# Minibinder design review: UPF0342 protein FD47_GL001519

The target was UPF0342 protein FD47_GL001519 from Lentilactobacillus parafarraginis.

Target sequence: MADTLTNKATELQAEFKKSTQFQELKTAFESIKAEPETYKLFTEFQKLQLSLQQQQMQGQQPADTDIQKAQDMANEVKQNQAIENLMTKEKALNDLLNDVNRIVTQPIIDLYRD

Starting binder: MLFLEFVKEFLEIIKSLLKRIIARKKGKGKDDKKEEKRAKKALKFLKEFLDDAEANGSDDQEQTDEERR

Folding the sequences together gives this model.
Amino acid sequence: MADTLTNKATELQAEFKKSTQFQELKTAFESIKAEPETYKLFTEFQKLQLSLQQQQMQGQQPADTDIQKAQDMANEVKQNQAIENLMTKEKALNDLLNDVNRIVTQPIIDLYRD
Amino acid sequence: MLFLEFVKEFLEIIKSLLKRIIARKKGKGKDDKKEEKRAKKALKFLKEFLDDAEANGSDDQEQTDEERR
């Protein structure tokens, strides 16, 4: 039973990779990687977010330099069309994944209703 | 993880920081005002960025209701 479900999930993965949503996300990300300065901004934003998250979890207050860096990076990310385009494609992908999840989990919802 | 989720988490961290700065300002100095201003600006930029990326979802729901005959 679990092996059969896993086989169907693998088939679903193959269809997902063919989807417009995945292909457009892939293209958007490849465009970011092709621009070294954009890719650096993309990765440095993620690093700063993770660093601030870790400081918050440890009860630490960010340094003034980290707050300045956050302001600068938020502005740079907001102005970057390639990163904005990536996020638009990510939203479309999320909508697809939400639809798939709803279909798969509907029997659970139905079970608990009646 | 989707970059959109990094932006959402970043927004929440900045909101939390801003609340702490405001709570501490009662009776405290001008360095906190600079930090508050910077945090508010970062919040504004990230919120606008998220709103632009996600506007279709909210607008689609609202437009559907209004465009009904």

All structures and changes in binding described here were predicted, and none was measured.

## 1. F3S and A42G

F3S with A42G ranked far lower than the starting design and was dropped. In the binder's first helix, Phe3 had filled a hydrophobic patch including target Phe42, Phe45, Ile83, Leu86 and Met87. Ala42, in the second, had touched target Gln71. The variant could not be placed reliably: serine probably left the patch empty, and glycine may have loosened its helix.

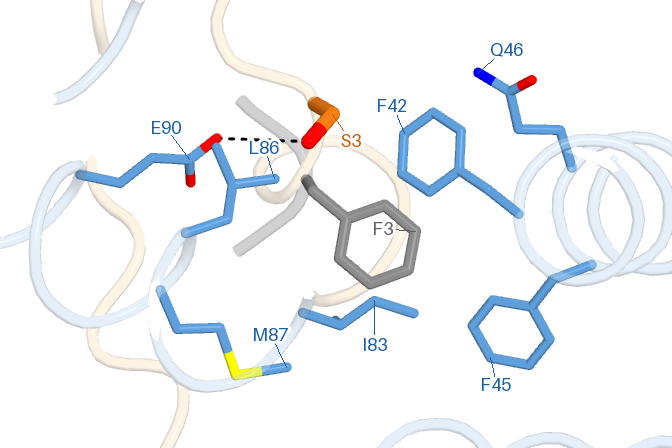
F3S (old side chain gray, new orange) beside target Phe42, Phe45, Ile83, Leu86 and Met87 (blue). The close-ups each come from a single predicted structure, whose polar contacts are dashed; a bond that most other predictions lack is treated as absent in the text.

## 2. L2K and I14E

Combining L2K and I14E also ranked far lower, leaving the working design unchanged. Binder Leu2, just before the first helix, had rested against target Glu90, while Ile14 grazed target Ala70. No dependable complex emerged. Burying a charge at position 14 is one possible cause.

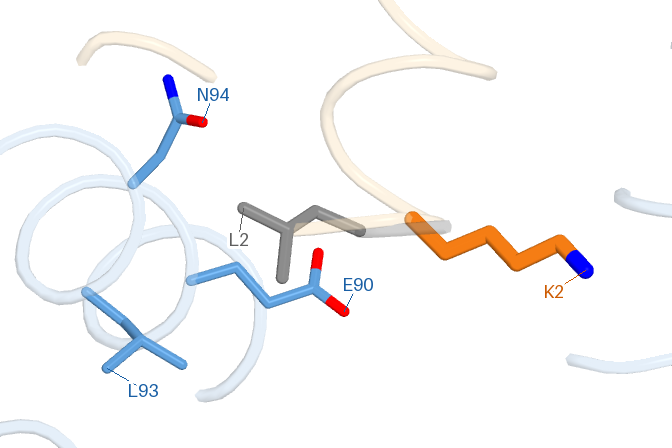
L2K with target Glu90, Leu93 and Asn94.

## 3. I13R and I21Q

I13R and I21Q together ranked far higher and became the working design. In the binder's first helix, Arg13 kept isoleucine's contacts with target Leu52 and Gln53 and added hydrogen bonds to Gln49 and Gln56, although binder Ser16 lost its bond to the latter. Position 21, previously free of lasting contacts, now bonded to target Asp64. Polar side chains plausibly suited these polar surroundings, but their shares were not separated.

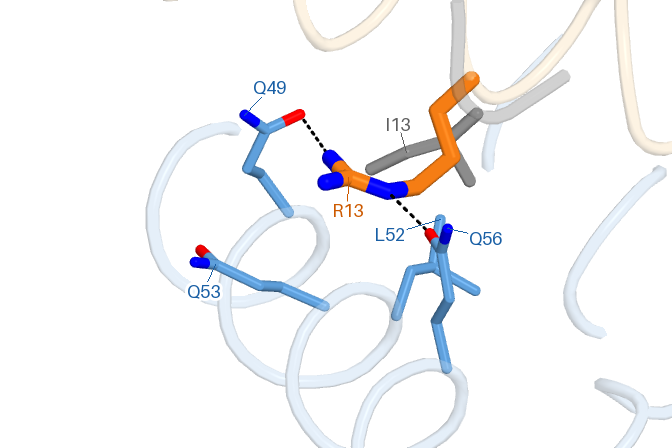
I13R with target Gln49, Leu52, Gln53 and Gln56.

## 4. F10L and F45N

The pair F10L and F45N ranked far lower and was discarded. Binder Phe10, midway along the first helix, had reached target Phe45, Leu48, Gln49 and Ala70; leucine retained only Phe45 and Ala70. On the binder's second helix, Asn45 hydrogen-bonded to target Asn75 and still touched Lys78, but lost Ala74. One new bond apparently could not replace the surface of two rings.

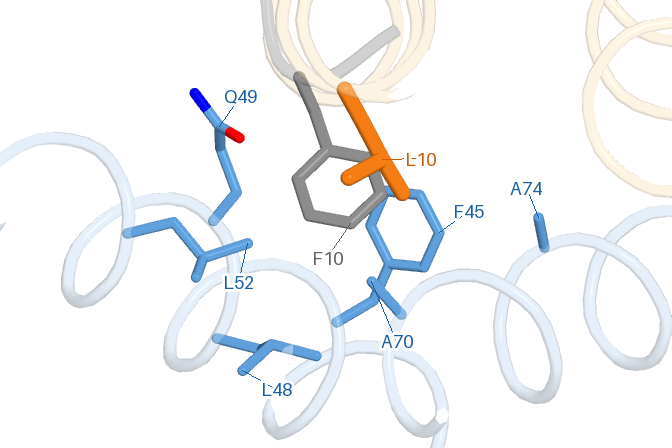
F10L with target Phe45, Leu48, Gln49 and Ala70.

## 5. F49Y and G57A

With F49Y and G57A, the design ranked lower, so neither was kept. Binder Phe49, in the second helix, had lain against target Ala74, Val77, Lys78 and Met87. Tyrosine kept only Lys78 and bonded to target Glu84, suggesting that its hydroxyl drew the ring away from nonpolar neighbors. Binder loop position 57 remained at the fringe of target Lys91 and Asp95.

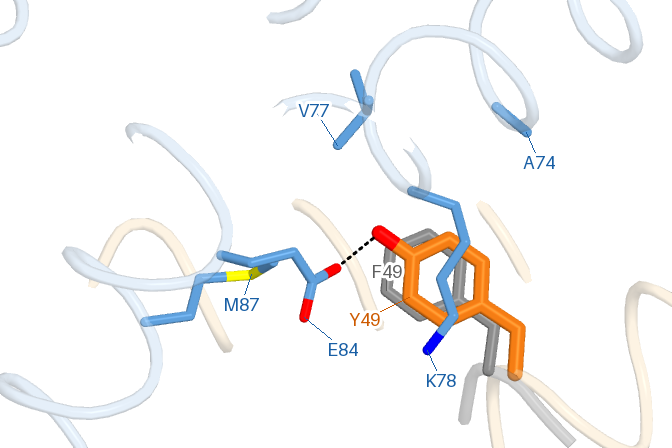
F49Y with target Ala74, Val77, Lys78, Glu84 and Met87.

## 6. F6W and F10Y

F6W plus F10Y ranked far lower and was rejected. The binder's two phenylalanines, one turn apart, had both touched target Phe45 and Gln49. After the change, the binder's placement was uncertain. The larger indole may have crowded the interface, or the tyrosine hydroxyl may have lacked a partner near target Leu48 and Ala70.

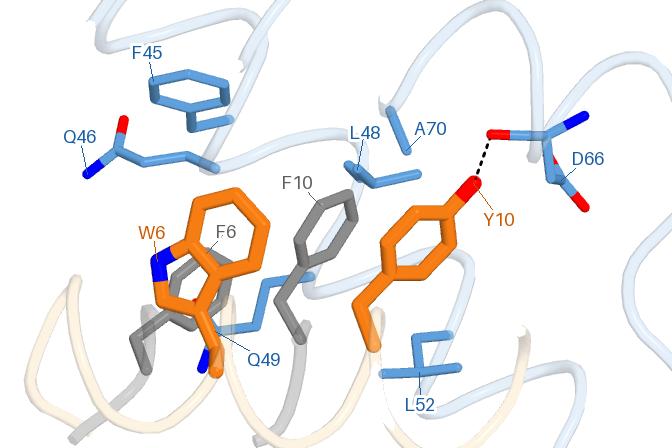
F6W and F10Y with target Phe45, Gln46, Leu48, Gln49 and Ala70.

## 7. L18T and R38K

A higher ranking followed L18T and R38K, and both entered the working design. In the binder's first helix, Leu18 had leaned on target Ile67 and Gln71; threonine instead hydrogen-bonded to Gln71. In the second, Lys38 only brushed target Gln68, where arginine had held no lasting contact. The new bond is the likelier contributor, though binder Gln21 also lost its bond to target Asp64.

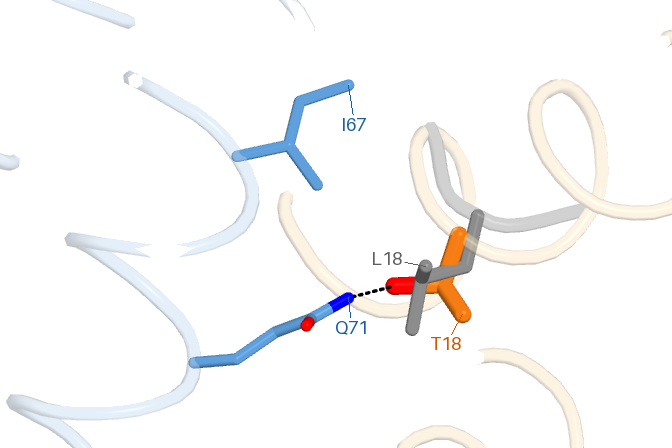
L18T with target Ile67 and Gln71.

## 8. L2T and N56L

L2T and N56L left the ranking about level and were not adopted. Binder Thr2 kept target Glu90 but lost Asn94. Binder loop residue 56, formerly just skimming target Asp95, now reached Met87 and Lys91. Binder Leu4 and Phe49 lost contacts in that same area, perhaps offsetting the gain.

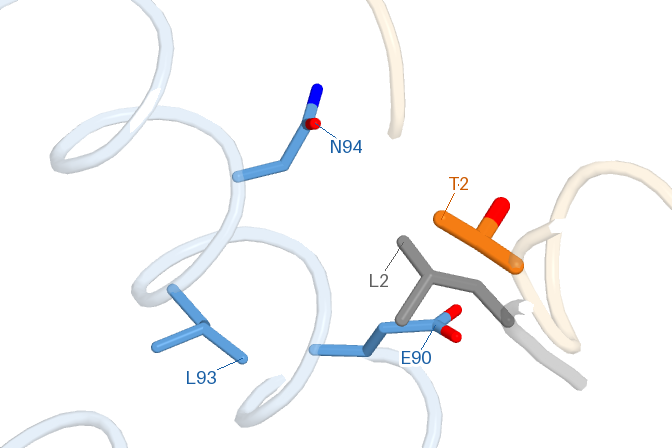
L2T with target Glu90, Leu93 and Asn94.

## 9. L11Q and F45W

The variant carrying L11Q and F45W ranked far lower and was set aside. Binder Leu11, in the first helix, had grazed target Ala74, while binder Phe45 covered target Ala74, Asn75 and Lys78. No trustworthy arrangement was predicted. Tryptophan may have been too bulky, or glutamine may have disturbed the binder's own core.

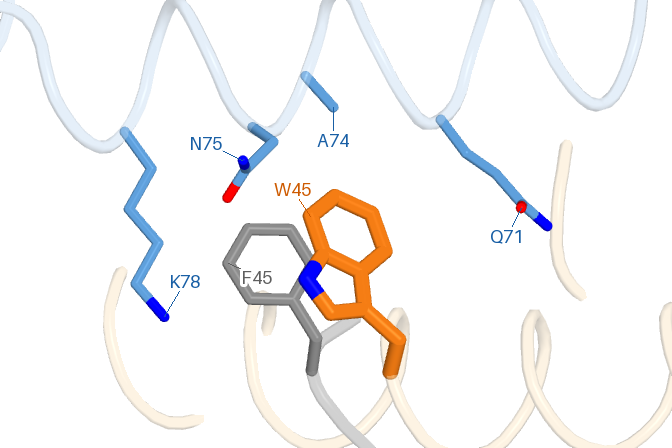
Binder F45W with target Gln71, Ala74, Asn75 and Lys78.

## 10. F6L and N56F

F6L with N56F ranked about the same, and the working design stood. Binder Phe6 had contacted target Phe45, Gln46, Gln49 and Leu50; leucine only skimmed the first three. Binder Phe56 reached target Met87 and Lys91, as leucine had in step 8, again without a net benefit.

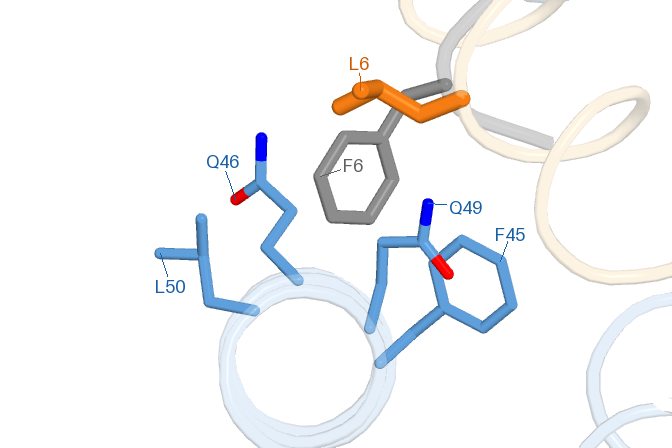
F6L with target Phe45, Gln46, Gln49 and Leu50.

## 11. F6H and R13N

The ranking hardly moved with F6H and R13N, which were not retained. Binder His6 made only glancing contacts. Binder Asn13 preserved arginine's hydrogen bond to target Gln56 but gave up Leu52 and Gln53. Neither the phenyl ring at 6 nor the positive charge at 13 seemed essential.

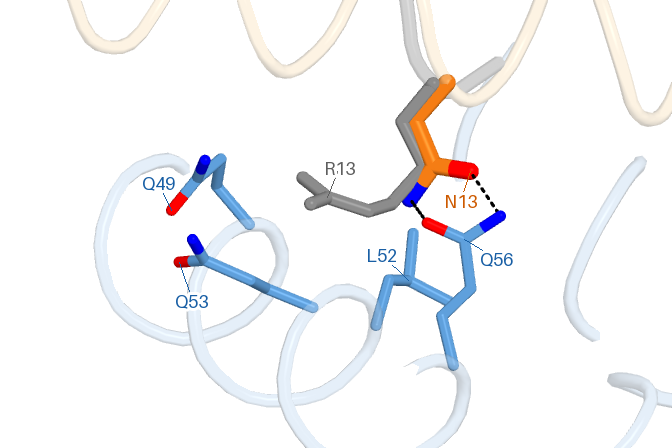
R13N with target Gln49, Leu52, Gln53 and Gln56.

## 12. T18D and R24V

T18D and R24V sent the ranking far lower and were abandoned. Binder Thr18 had bonded to target Gln71, and Arg24, late in the first helix, had formed a salt bridge with target Asp64. The complex could no longer be modelled with confidence. Removing a positive charge and adding a negative one probably suited this acidic region poorly.

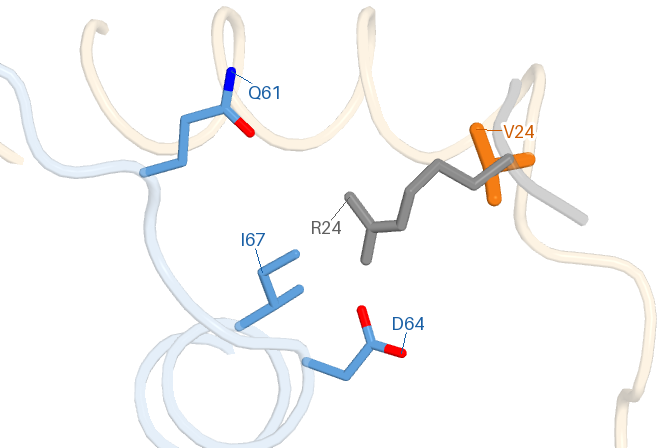
R24V with target Gln61, Asp64 and Ile67.

## 13. F6R and I14V

F6R paired with I14V ranked higher, giving a new working design. Binder Arg6 only skirted the surface phenylalanine had covered. The smaller Val14 kept target Ala70 and added Gln71, while binder Phe10 gained target Leu52 and Met73. Binder Arg13 lost Leu52, Gln53 and its hydrogen bond to target Gln56, though it still touched that residue. Valine may have let the helix settle closer, but it was never tested alone.

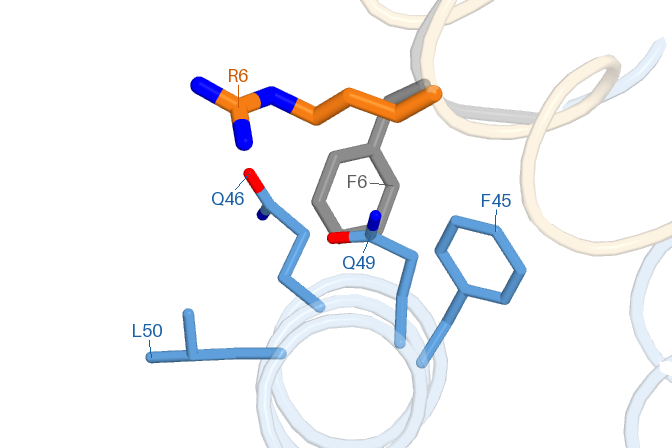
F6R with target Phe45, Gln46, Gln49 and Leu50.

## 14. F3L and A42E

Introducing F3L and A42E produced a far lower ranking, and both were dropped. Binder Leu3 kept target Phe42, Phe45, Leu86 and the backbone hydrogen bond to Glu90, but missed Ile83 and Met87. Binder Glu42 still touched target Gln71 and bonded to Asn75, while binder Phe45 lost target Ala74. An underfilled patch would fit step 1, although position 42 changed both times.

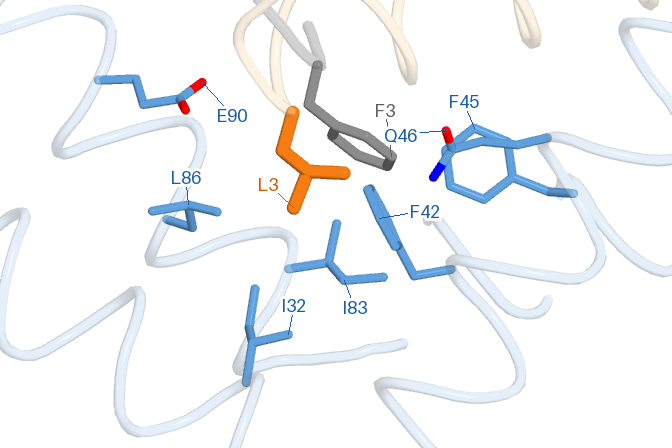
F3L with target Phe42, Phe45, Ile83, Leu86 and Glu90.

## 15. R6L and R13G

R6L and R13G ranked roughly level with the working design and were not carried forward. Binder Leu6 was as peripheral as arginine, and Gly13 gave up the contact with target Gln56. By this stage, neither arginine appeared to contribute much.

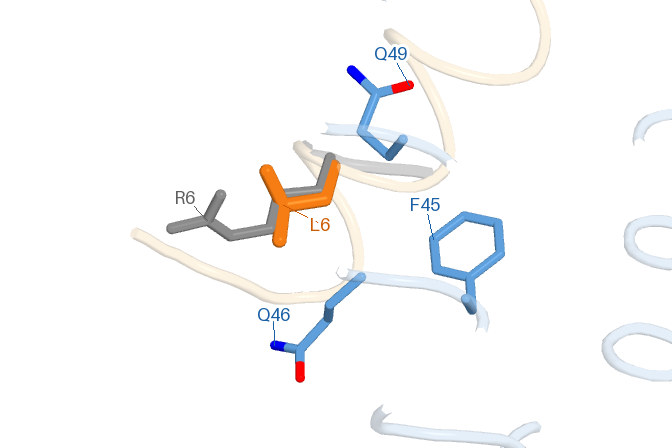
R6L with target Phe45, Gln46 and Gln49.

## 16. L2T and K28S

L2T with K28S made no appreciable difference to the ranking, so the working design remained. Binder Thr2 again kept target Glu90 and lost Asn94. Binder position 28, in the loop between the helices, stayed clear of sustained target contact as either residue.

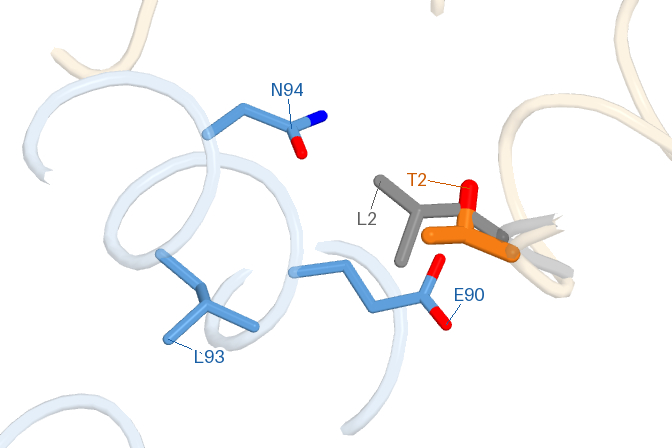
L2T with target Glu90, Leu93 and Asn94.

## The final design

The best design came from step 13 and ranked far higher than the start, with a confidently predicted interface. It carried F6R, I13R, I14V, L18T, I21Q and R38K.

Final binder: MLFLERVKEFLERVKSLTKRQIARKKGKGKDDKKEEKKAKKALKFLKEFLDDAEANGSDDQEQTDEERR

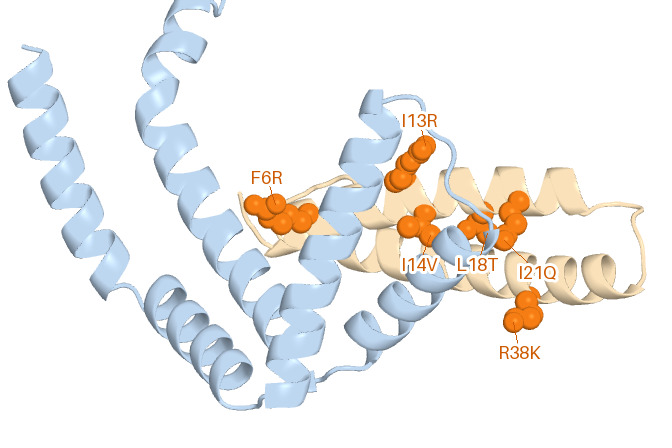
The final complex, with the target pale blue, the binder pale orange and substituted side chains as orange spheres.

## What this target wants

The predictions favored phenylalanine at four binder positions: 3, in the patch around target Phe42, Ile83, Leu86 and Met87; 10, among target Phe45, Leu48, Leu52 and Met73; and 45 and 49, over target Ala74 and Lys78. Every variant that shrank, enlarged or hydroxylated one of these rings ranked lower, though each carried a second substitution.

Further along the binder's first helix, they favored compact, nonpolar Val14 against target Ala70, neutral polar Thr18 and Gln21 bonding to target Gln71, and basic Arg24 and Lys25 pairing with target Asp64. Binder positions 2, 6, 13, 28 and 56 tolerated replacements with little net change.

The predictions argued against trading aromatic contact for a lone hydrogen bond, and against acidic residues at binder positions 14, 18 and 42, each of which appeared only in a pair that ranked far lower.